The target is an ArsR family transcriptional regulator from the Bacillus cereus group.

Target sequence: MFEDELEVTVSENDLAMLKKISNPIRMQIVIELSLVDEYSVSELMKILGVSRSTIAIALMDLRRLNIVASRPVLQRMYYRLISEKARRVVMALI

Starting antibody Fv, numbered sequentially along each chain: VH: QVQLVQSGAEMKKPGASVKVSCKASGYTYIFIVIHWVRQAPGQGLEWMGWINPYYDYANYAQKFQDWVTMTRDTSINTAYMELRLRSDDTAVYYCARYVLLYPARHQDDWGQGTLVTVSS VL: DIQMTQSPSFLSASVGDRVTITCRASQGIGNYLAWYQQKPGKAPKLLIYATSNLERGVPSRFGGSGSGTEFTLTISSLQPEDFATYYCQQDDLEPYTFGPGTKVEIK

Co-folded model of the target and the binder:
């Protein structure tokens, strides 16, 4: 008896997401935002111990893939995780 | 349990260098930010800078930038602060792991302090 | 650099007193303000982070409040183990400066 076989593949968007979050800095940002609703750039800089520009570039990469969203408040920019798929991926790793 | 254990007290002359160590035990996380803070006898606390040992990124308070070097040896989970001593650099030097924004599963952790005495 | 000041520099109080210590920043620092307790010969101990959040294990008699440039640490009923020096620290903008300290002594 032959069961139905499903072809399972990764979408281009999902593959791009995995490629981007495989970087240690971007991975840690996604992990931190899965644990706390929002962080500013300055807060992520303090948590990860890297330069502000490194954080900003990483967040820009994540935002372009709709993994995070930004919320400006006066002179500060806050980020939150909006990809449930990314959340599930990092939670499986930790 | 996370612990930060610092090297012992040192007595030096002005112009000598000292290298204070801060060994972290009880964690294996990639992202450990080690801050250095000093306290002259009878005085307040003074923030000197921080290092991320895994990415070898150090950021210094401008006051210390030309005379303090923060380094690390990740193979033994140890951060170092090296400074060229002046006569007014007598202080207790602390390393600390700051987790002020990291919720629930962390406390701030401080080393026991290293007294560096500079005498002519 | 953001200058931090504290008042009073020195305070003499009795067990059971309500104690208030004020910390001021030279510019707005949002809520990025921590309070530390330090006893002689010991490393500082975090009491409060982000203005008003008690660190784990810190007694509820400690409270923090404020915003912007002015912050307070309150001890609602001073206990014998609370005689120490208290420091504020801002962590909004590097260098993460400390206040000069407030020494609380027994009357």
């Amino acid at each position: 008896m032959f069961e139905d076989e499903l072809e399972v593949t990764v979408s281009e968007n999902d593959l791009a997401m995995l490629k981007k979050i495989s970087n240690p800095i971007r991975m840690q940002i996604v992990i931190e935002l899965s644990l706390v609703d929002e962080y500013s750039v300055s807060e992520l800089m303090k948590i990860l111990g890297v330069s502000r520009s490194t954080i900003a570039i990483a967040l820009m990469d994540l935002r372009r893939l709709n993994i995070v969203a930004s919320r400006p408040v006066l002179q500060r920019m806050y980020y939150r995780l909006i990809s449930e798929k990314a959340r599930r991926v990092v939670m499986a790793l930790i | 349990q996370v612990q930060l254990v610092q090297s012992g007290a040192e007595m030096k002359k002005p112009g000598a260098s000292v290298k204070v160590s801060c060994k972290a035990s009880g964690y294996t996380y990639i992202f450990i930010v080690i801050h250095w803070v000093r306290q002259a006898p009878g005085q307040g606390l003074e923030w000197m800078g921080w290092i991320n040992p895994y990415y070898d990124y150090a950021n210094y308070a401008q006051k210390f930038q030309d005379w303090v070097t923060m380094t690390r040896d990740t193979s033994i989970n140890t951060a170092y602060m090296e400074l060229r001593l002046r006569s007014d650099d007598t202080a207790v030097y602390y390393c600390a792991r700051y987790v002020l924004l990291y919720p629930a599963r962390h406390q701030d952790d401080w080393g026991q302090g290293t007294l560096v005495t500079v005498s002519s | 650099d953001i200058q931090m000041t504290q008042s009073p520099s020195f305070l003499s109080a009795s067990v059971g007193d309500r104690v208030t210590i004020t910390c001021r920043a030279s510019q707005g620092i949002g809520n990025y303000l921590a309070w530390y307790q330090q006893k002689p010969g010991k490393a500082p101990k975090l009491l409060i982070y982000a203005t008003s959040n008690l660190e784990r294990g810190v007694p509820s008699r400690f409270g923090g409040s404020g915003s912007g440039t002015e912050f307070t640490l309150t001890i609602s009923s001073l206990q014998p183990e609370d005689f120490a020096t208290y420091y504020c620290q801002q962590d909004d903008l590097e260098p993460y400066t400390f206040g000069p300290g407030t020494k609380v002594e027994i009357k």

All structures and binding effects here are predictions, not measurements, and may be mistaken.

The first trial makes heavy-chain Y57L + L101G and light-chain Y32R, and computed binding goes down. Originally, heavy-chain Tyr57 rests against target Val50, while heavy-chain Leu101 and light-chain Tyr32 meet target Glu43, the tyrosine through a hydrogen bond. The variant has no reliable pose, so its new contacts are unknown. The starting design remains the incumbent, the best so far.

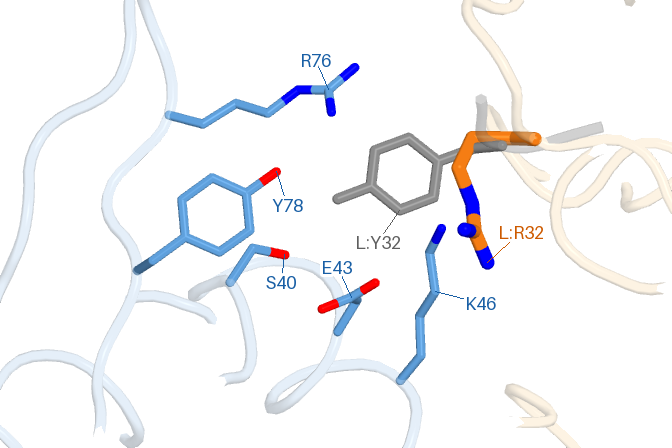
Light-chain Y32R near target Glu43, Lys46 and Arg76, with the old side chain gray, the new one orange and target residues blue. Here and below, any dashes link polar atoms that lie close in one sampled model; the description keeps to bonds found in a majority of the models.

With heavy-chain P103L + light-chain I29W, predicted affinity is lower. Pro103 in CDR-H3 has no lasting contact, and Ile29 in CDR-L1 only grazes target Arg76. The variant cannot be placed with confidence, so contacts offer no explanation, and it is set aside.

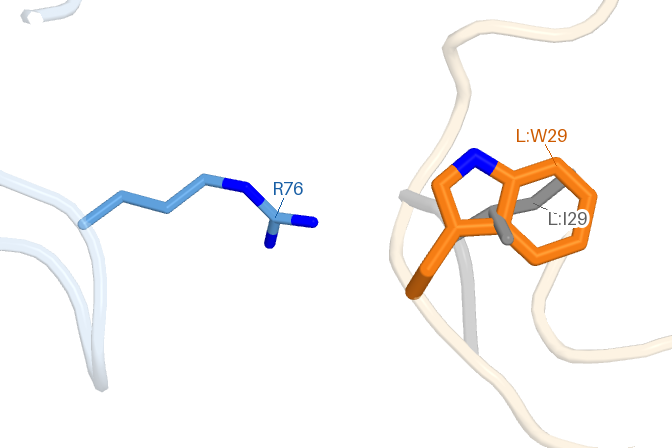
Light-chain I29W, laid onto the earlier design's pose, beside target Arg76.

Next comes heavy-chain Y102K + light-chain D92F, and the modelled interface improves. In CDR-H3, Tyr102 only brushes the target, whereas Lys102 lies along target Val36 and Tyr39 and hydrogen-bonds to the backbone of Glu38. Lysine suits such a spot by combining a nonpolar stem with a polar tip. In CDR-L3, Phe92 gives up the aspartate's salt bridge to target Arg76 but leans on that residue and forms a backbone hydrogen bond with it. Both replacements enter the incumbent.

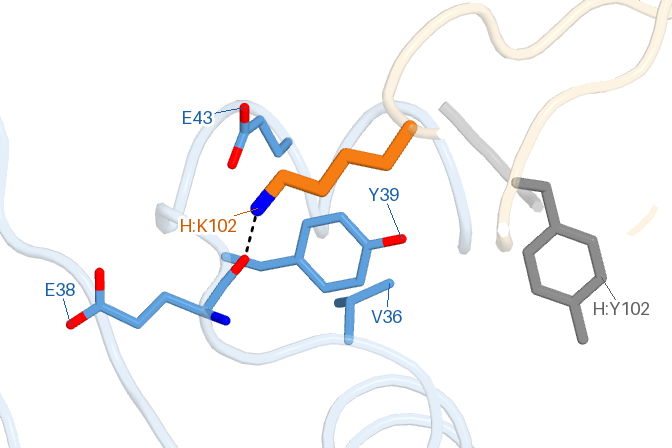
Heavy-chain Y102K with target Val36, Glu38, Tyr39 and Glu43, the old binder laid onto the new pose.

Heavy-chain L100N + P103R, together with light-chain E94D, makes computed binding go up. None of the old residues holds a steady contact. Now heavy-chain Asn100 hydrogen-bonds to target Tyr39 and touches Ile47, while Arg103 forms a salt bridge with target Glu32 and lies across Leu35 and Val36. Light-chain Asp94 stays unengaged. The added CDR-H3 contacts probably account for the gain, and all three replacements are kept.

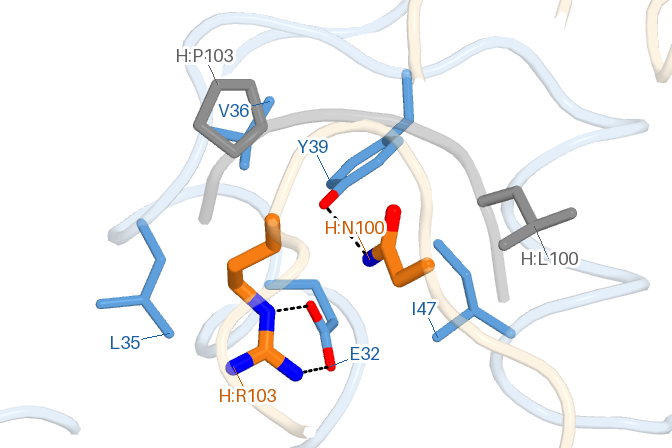
Heavy-chain P103R + L100N with target Glu32, Leu35, Val36, Tyr39 and Ile47.

Predicted binding is reduced by heavy-chain R103W + light-chain Y32V. Trp103 still covers target Leu35 and Val36 but has no charge to pair with Glu32, although heavy-chain Arg105 picks up that pairing. Val32, short and nonpolar, loses the tyrosine's hydrogen bonds to target Glu43 and Tyr78. Either loss could matter, and the incumbent stands.

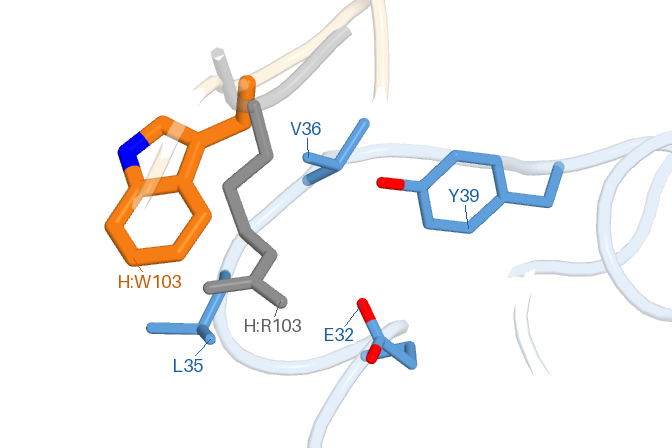
Heavy-chain R103W with target Glu32, Leu35, Val36 and Tyr39.

For heavy-chain Y29F + A104E, predicted affinity is much lower. Tyr29 in CDR-H1 hydrogen-bonds to target Gln28, and phenylalanine lacks the hydroxyl for this. Ala104 has no steady contact, but glutamate adds negative charge to a loop facing acidic target residues. Without a trustworthy pose these remain guesses, and the pair is discarded.

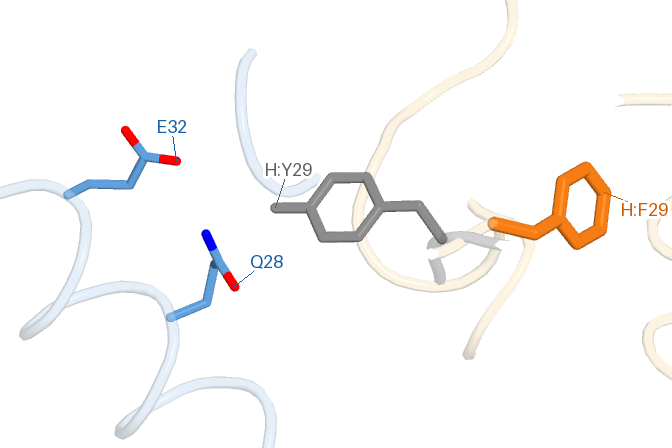
Heavy-chain Y29F near target Gln28 and Glu32.

Computed binding goes down sharply with heavy-chain N52K + Y55D + Y98F. In the incumbent's CDR-H2, Asn52 hydrogen-bonds to the backbone of target Leu48 and Tyr55 covers target Ile25 and Val50, while Tyr98 in CDR-H3 meets target Lys46 and Ile47. No dependable pose emerges, though two new charges beside a largely nonpolar patch are a plausible cause. The incumbent is unchanged.

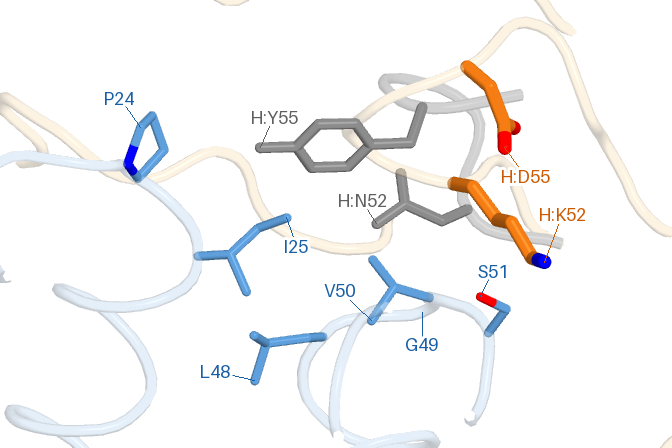
Heavy-chain N52K + Y55D with target Ile25, Leu48, Gly49 and Val50.

Light-chain L93S + Y96P follows, and predicted binding is improved. The CDR-L3 contacts themselves do not explain it: Ser93 just skims target Arg76, where leucine had no steady contact, and Pro96 loses the tyrosine's contact with target Lys46. The benefit may be indirect, since heavy-chain Leu101 now settles against target Glu43 and Lys46 and makes a backbone hydrogen bond with Tyr39, even as heavy-chain Asn100 lets go of Tyr39. This variant becomes the incumbent.

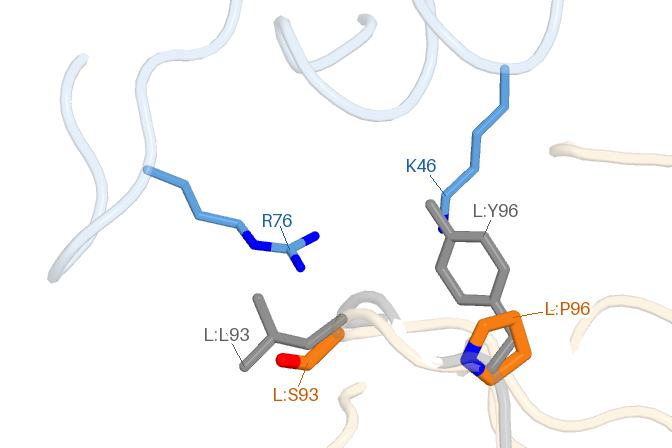
Light-chain Y96P + L93S near target Lys46 and Arg76.

With heavy-chain Y55D + R105N, the modelled interface deteriorates markedly. Asp55 hardly reaches target Gly49 and Val50, where the tyrosine covered Ile25 and Val50. Asn105 keeps none of the arginine's contacts: a salt bridge to target Glu32, a hydrogen bond to Tyr39 and packing against Ile47. Shorter side chains seem unable to span either gap, and neither is adopted.

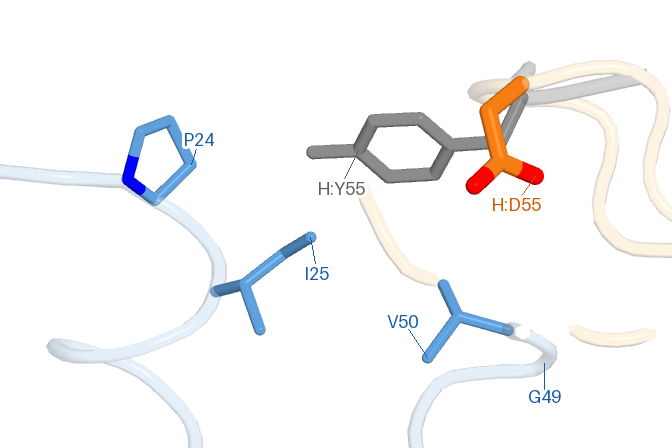
Heavy-chain Y55D with target Pro24, Ile25, Gly49 and Val50.

Predicted affinity is higher after light-chain P95Y + P96Y. Neither proline contacts the target steadily, nor does Tyr95, but the restored Tyr96 again lies against target Lys46. Heavy-chain Trp50 and the backbone of light-chain Ser93 also engage that lysine, while its salt bridges to light-chain Asp91 and Asp94 disappear. Enclosing Lys46 may be worth more than pairing its charge, though removing adjacent prolines could also help by reshaping the loop. Both tyrosines are carried forward.

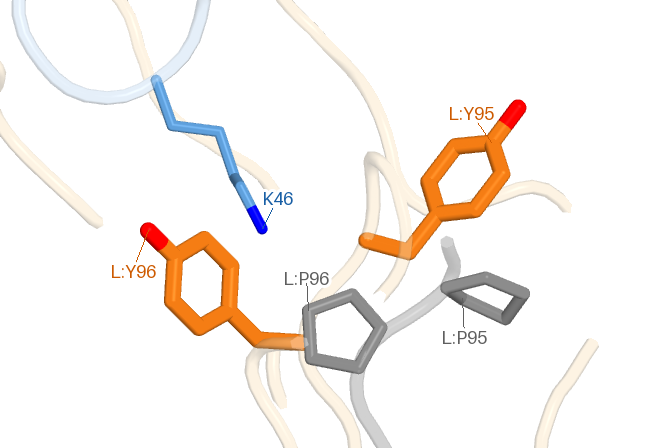
Light-chain P96Y + P95Y near target Lys46.

Heavy-chain Y55N + L101P + A104E leaves predicted binding greatly reduced. Asn55 makes only glancing contact in place of the tyrosine's packing. Pro101 loses the leucine's hold on target Glu43, Lys46 and Ile47, along with the backbone hydrogen bond to Tyr39. Glu104, like alanine, makes no steady contact, and neighboring Arg105 loses its bonds to target Glu32 and Tyr39. Proline may distort CDR-H3, but the effects cannot be separated. The incumbent stays.

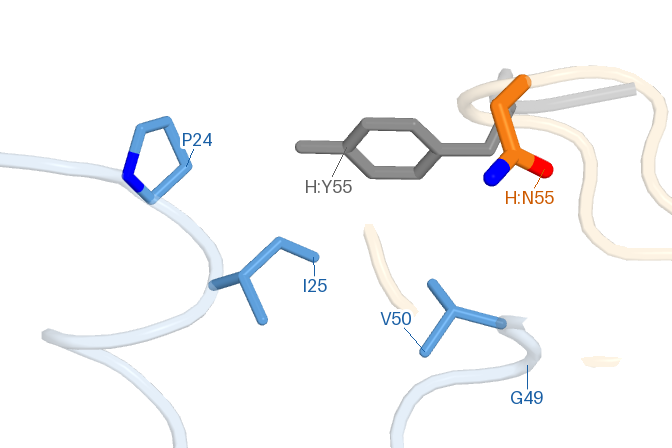
Heavy-chain Y55N with target Pro24, Ile25, Gly49 and Val50.

On making heavy-chain Y57H + K102D, computed binding goes down steeply. His57 preserves the tyrosine's contacts with target Val50 and Ser51. Asp102, however, loses the lysine's contacts with target Val36, Glu38 and Tyr39, and puts a negative charge beside Glu43, with which Lys102 now forms a salt bridge in the incumbent. Charge reversal is the likelier cause, and the variant is dropped.

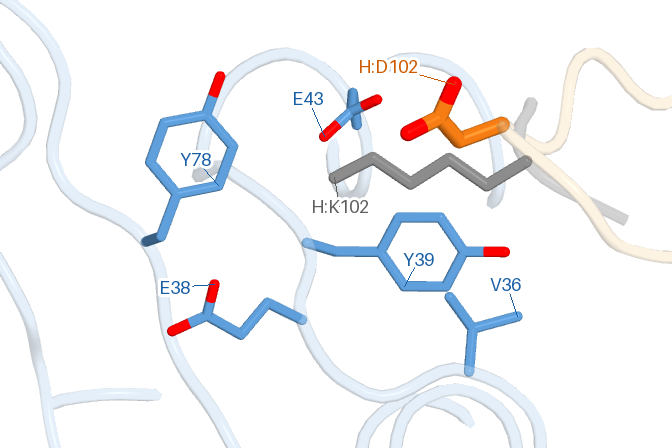
Heavy-chain K102D with target Val36, Glu38, Tyr39 and Glu43.

The combination of heavy-chain Y29N + F31W and light-chain Y32F gives far lower predicted affinity. Trp31 touches the same target residues as phenylalanine: Pro24, Ile25, Gln28 and Leu48. Asn29 no longer bonds to target Gln28, and Phe32 stays against target Glu43 but cannot hydrogen-bond to it or to Tyr78. The lost tyrosine hydroxyls may be responsible, as may the bulkier tryptophan. None is retained.

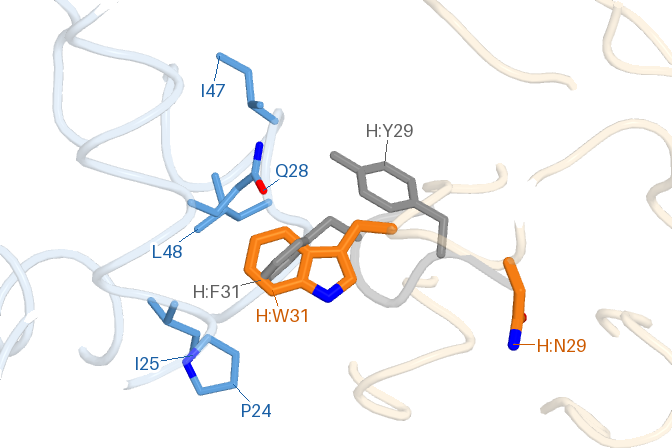
Heavy-chain F31W + Y29N with target Pro24, Ile25, Gln28 and Leu48.

The modelled interface deteriorates substantially with heavy-chain Y55N + light-chain N31S. Light-chain position 31 has no steady contact before or after, which points toward the heavy-chain replacement. Asn55 gains a hydrogen bond to the backbone of target Gly49 but abandons Ile25 and Val50. That bond appears to be poor compensation for burying nonpolar surface under a ring, and the incumbent holds.

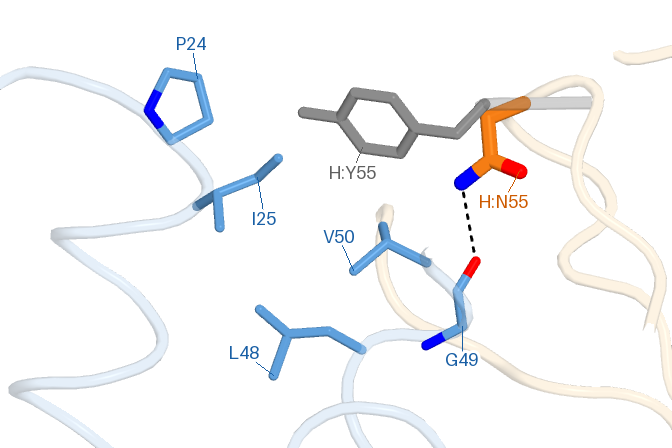
Heavy-chain Y55N with target Ile25, Leu48, Gly49 and Val50.

With heavy-chain Y57S + light-chain Y96E, computed binding goes down. Ser57 trades packing on target Val50 and Ser51 for a hydrogen bond to the backbone of Gly49. Glu96 might seem a natural partner for target Lys46, yet it makes no steady contact, and both the tyrosine's and heavy-chain Trp50's contacts with that lysine are lost. The incumbent is retained.

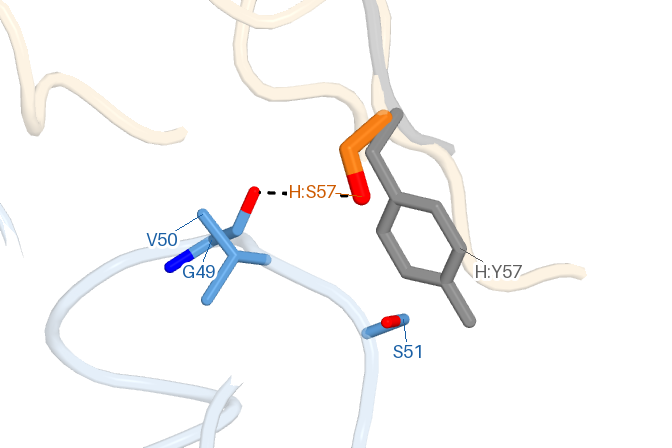
Heavy-chain Y57S with target Gly49, Val50 and Ser51.

The best design overall carries heavy-chain L100N + Y102K + P103R and light-chain D92F + L93S + E94D + P95Y. Its predicted binding is much improved over the start, and its interface is modelled with confidence.

Final sequence: VH: QVQLVQSGAEMKKPGASVKVSCKASGYTYIFIVIHWVRQAPGQGLEWMGWINPYYDYANYAQKFQDWVTMTRDTSINTAYMELRLRSDDTAVYYCARYVNLKRARHQDDWGQGTLVTVSS VL: DIQMTQSPSFLSASVGDRVTITCRASQGIGNYLAWYQQKPGKAPKLLIYATSNLERGVPSRFGGSGSGTEFTLTISSLQPEDFATYYCQQDFSDYYTFGPGTKVEIK

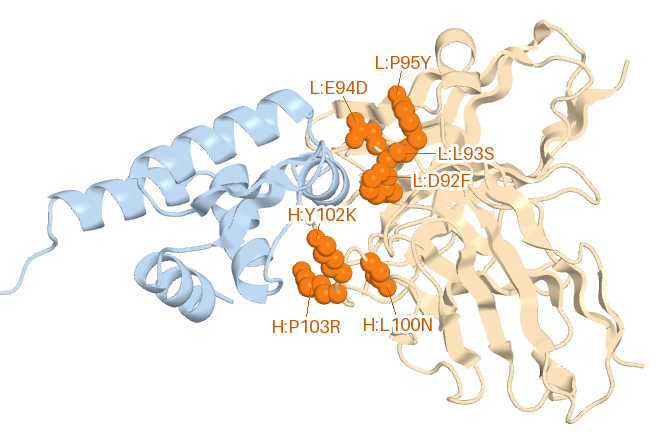
The final complex, with the target pale blue, the binder pale orange and side chains that differ from the start as orange spheres.

Against this target, the predictions favor long, positively charged side chains in CDR-H3. Heavy-chain Lys102, Arg103 and Arg105 pair with target Glu43 and Glu32 while lying across Leu35, Val36, Tyr39 and Ile47, with heavy-chain Leu101 packing alongside. They also favor rings at heavy-chain Phe31, Tyr55 and Tyr57, over the patch formed by target Pro24, Ile25, Leu48 and Val50.

Tyrosines at heavy-chain 29 and light-chain 32 supply hydrogen bonds to target Gln28, Glu43 and Tyr78. Target Lys46 is held by heavy-chain Trp50, light-chain Tyr96 and the CDR-L3 backbone, although one improvement came without that tyrosine. Nearby, light-chain Phe92 meets target Arg76, and Asp94 ends up paired with target Arg52.

The predictions disfavor acidic residues at heavy-chain 102 and 104, small polar residues at heavy-chain 55, and loss of the hydrogen-bonding tyrosines. Because every trial combines replacements, these preferences are inferences, strongest where the same pattern recurs.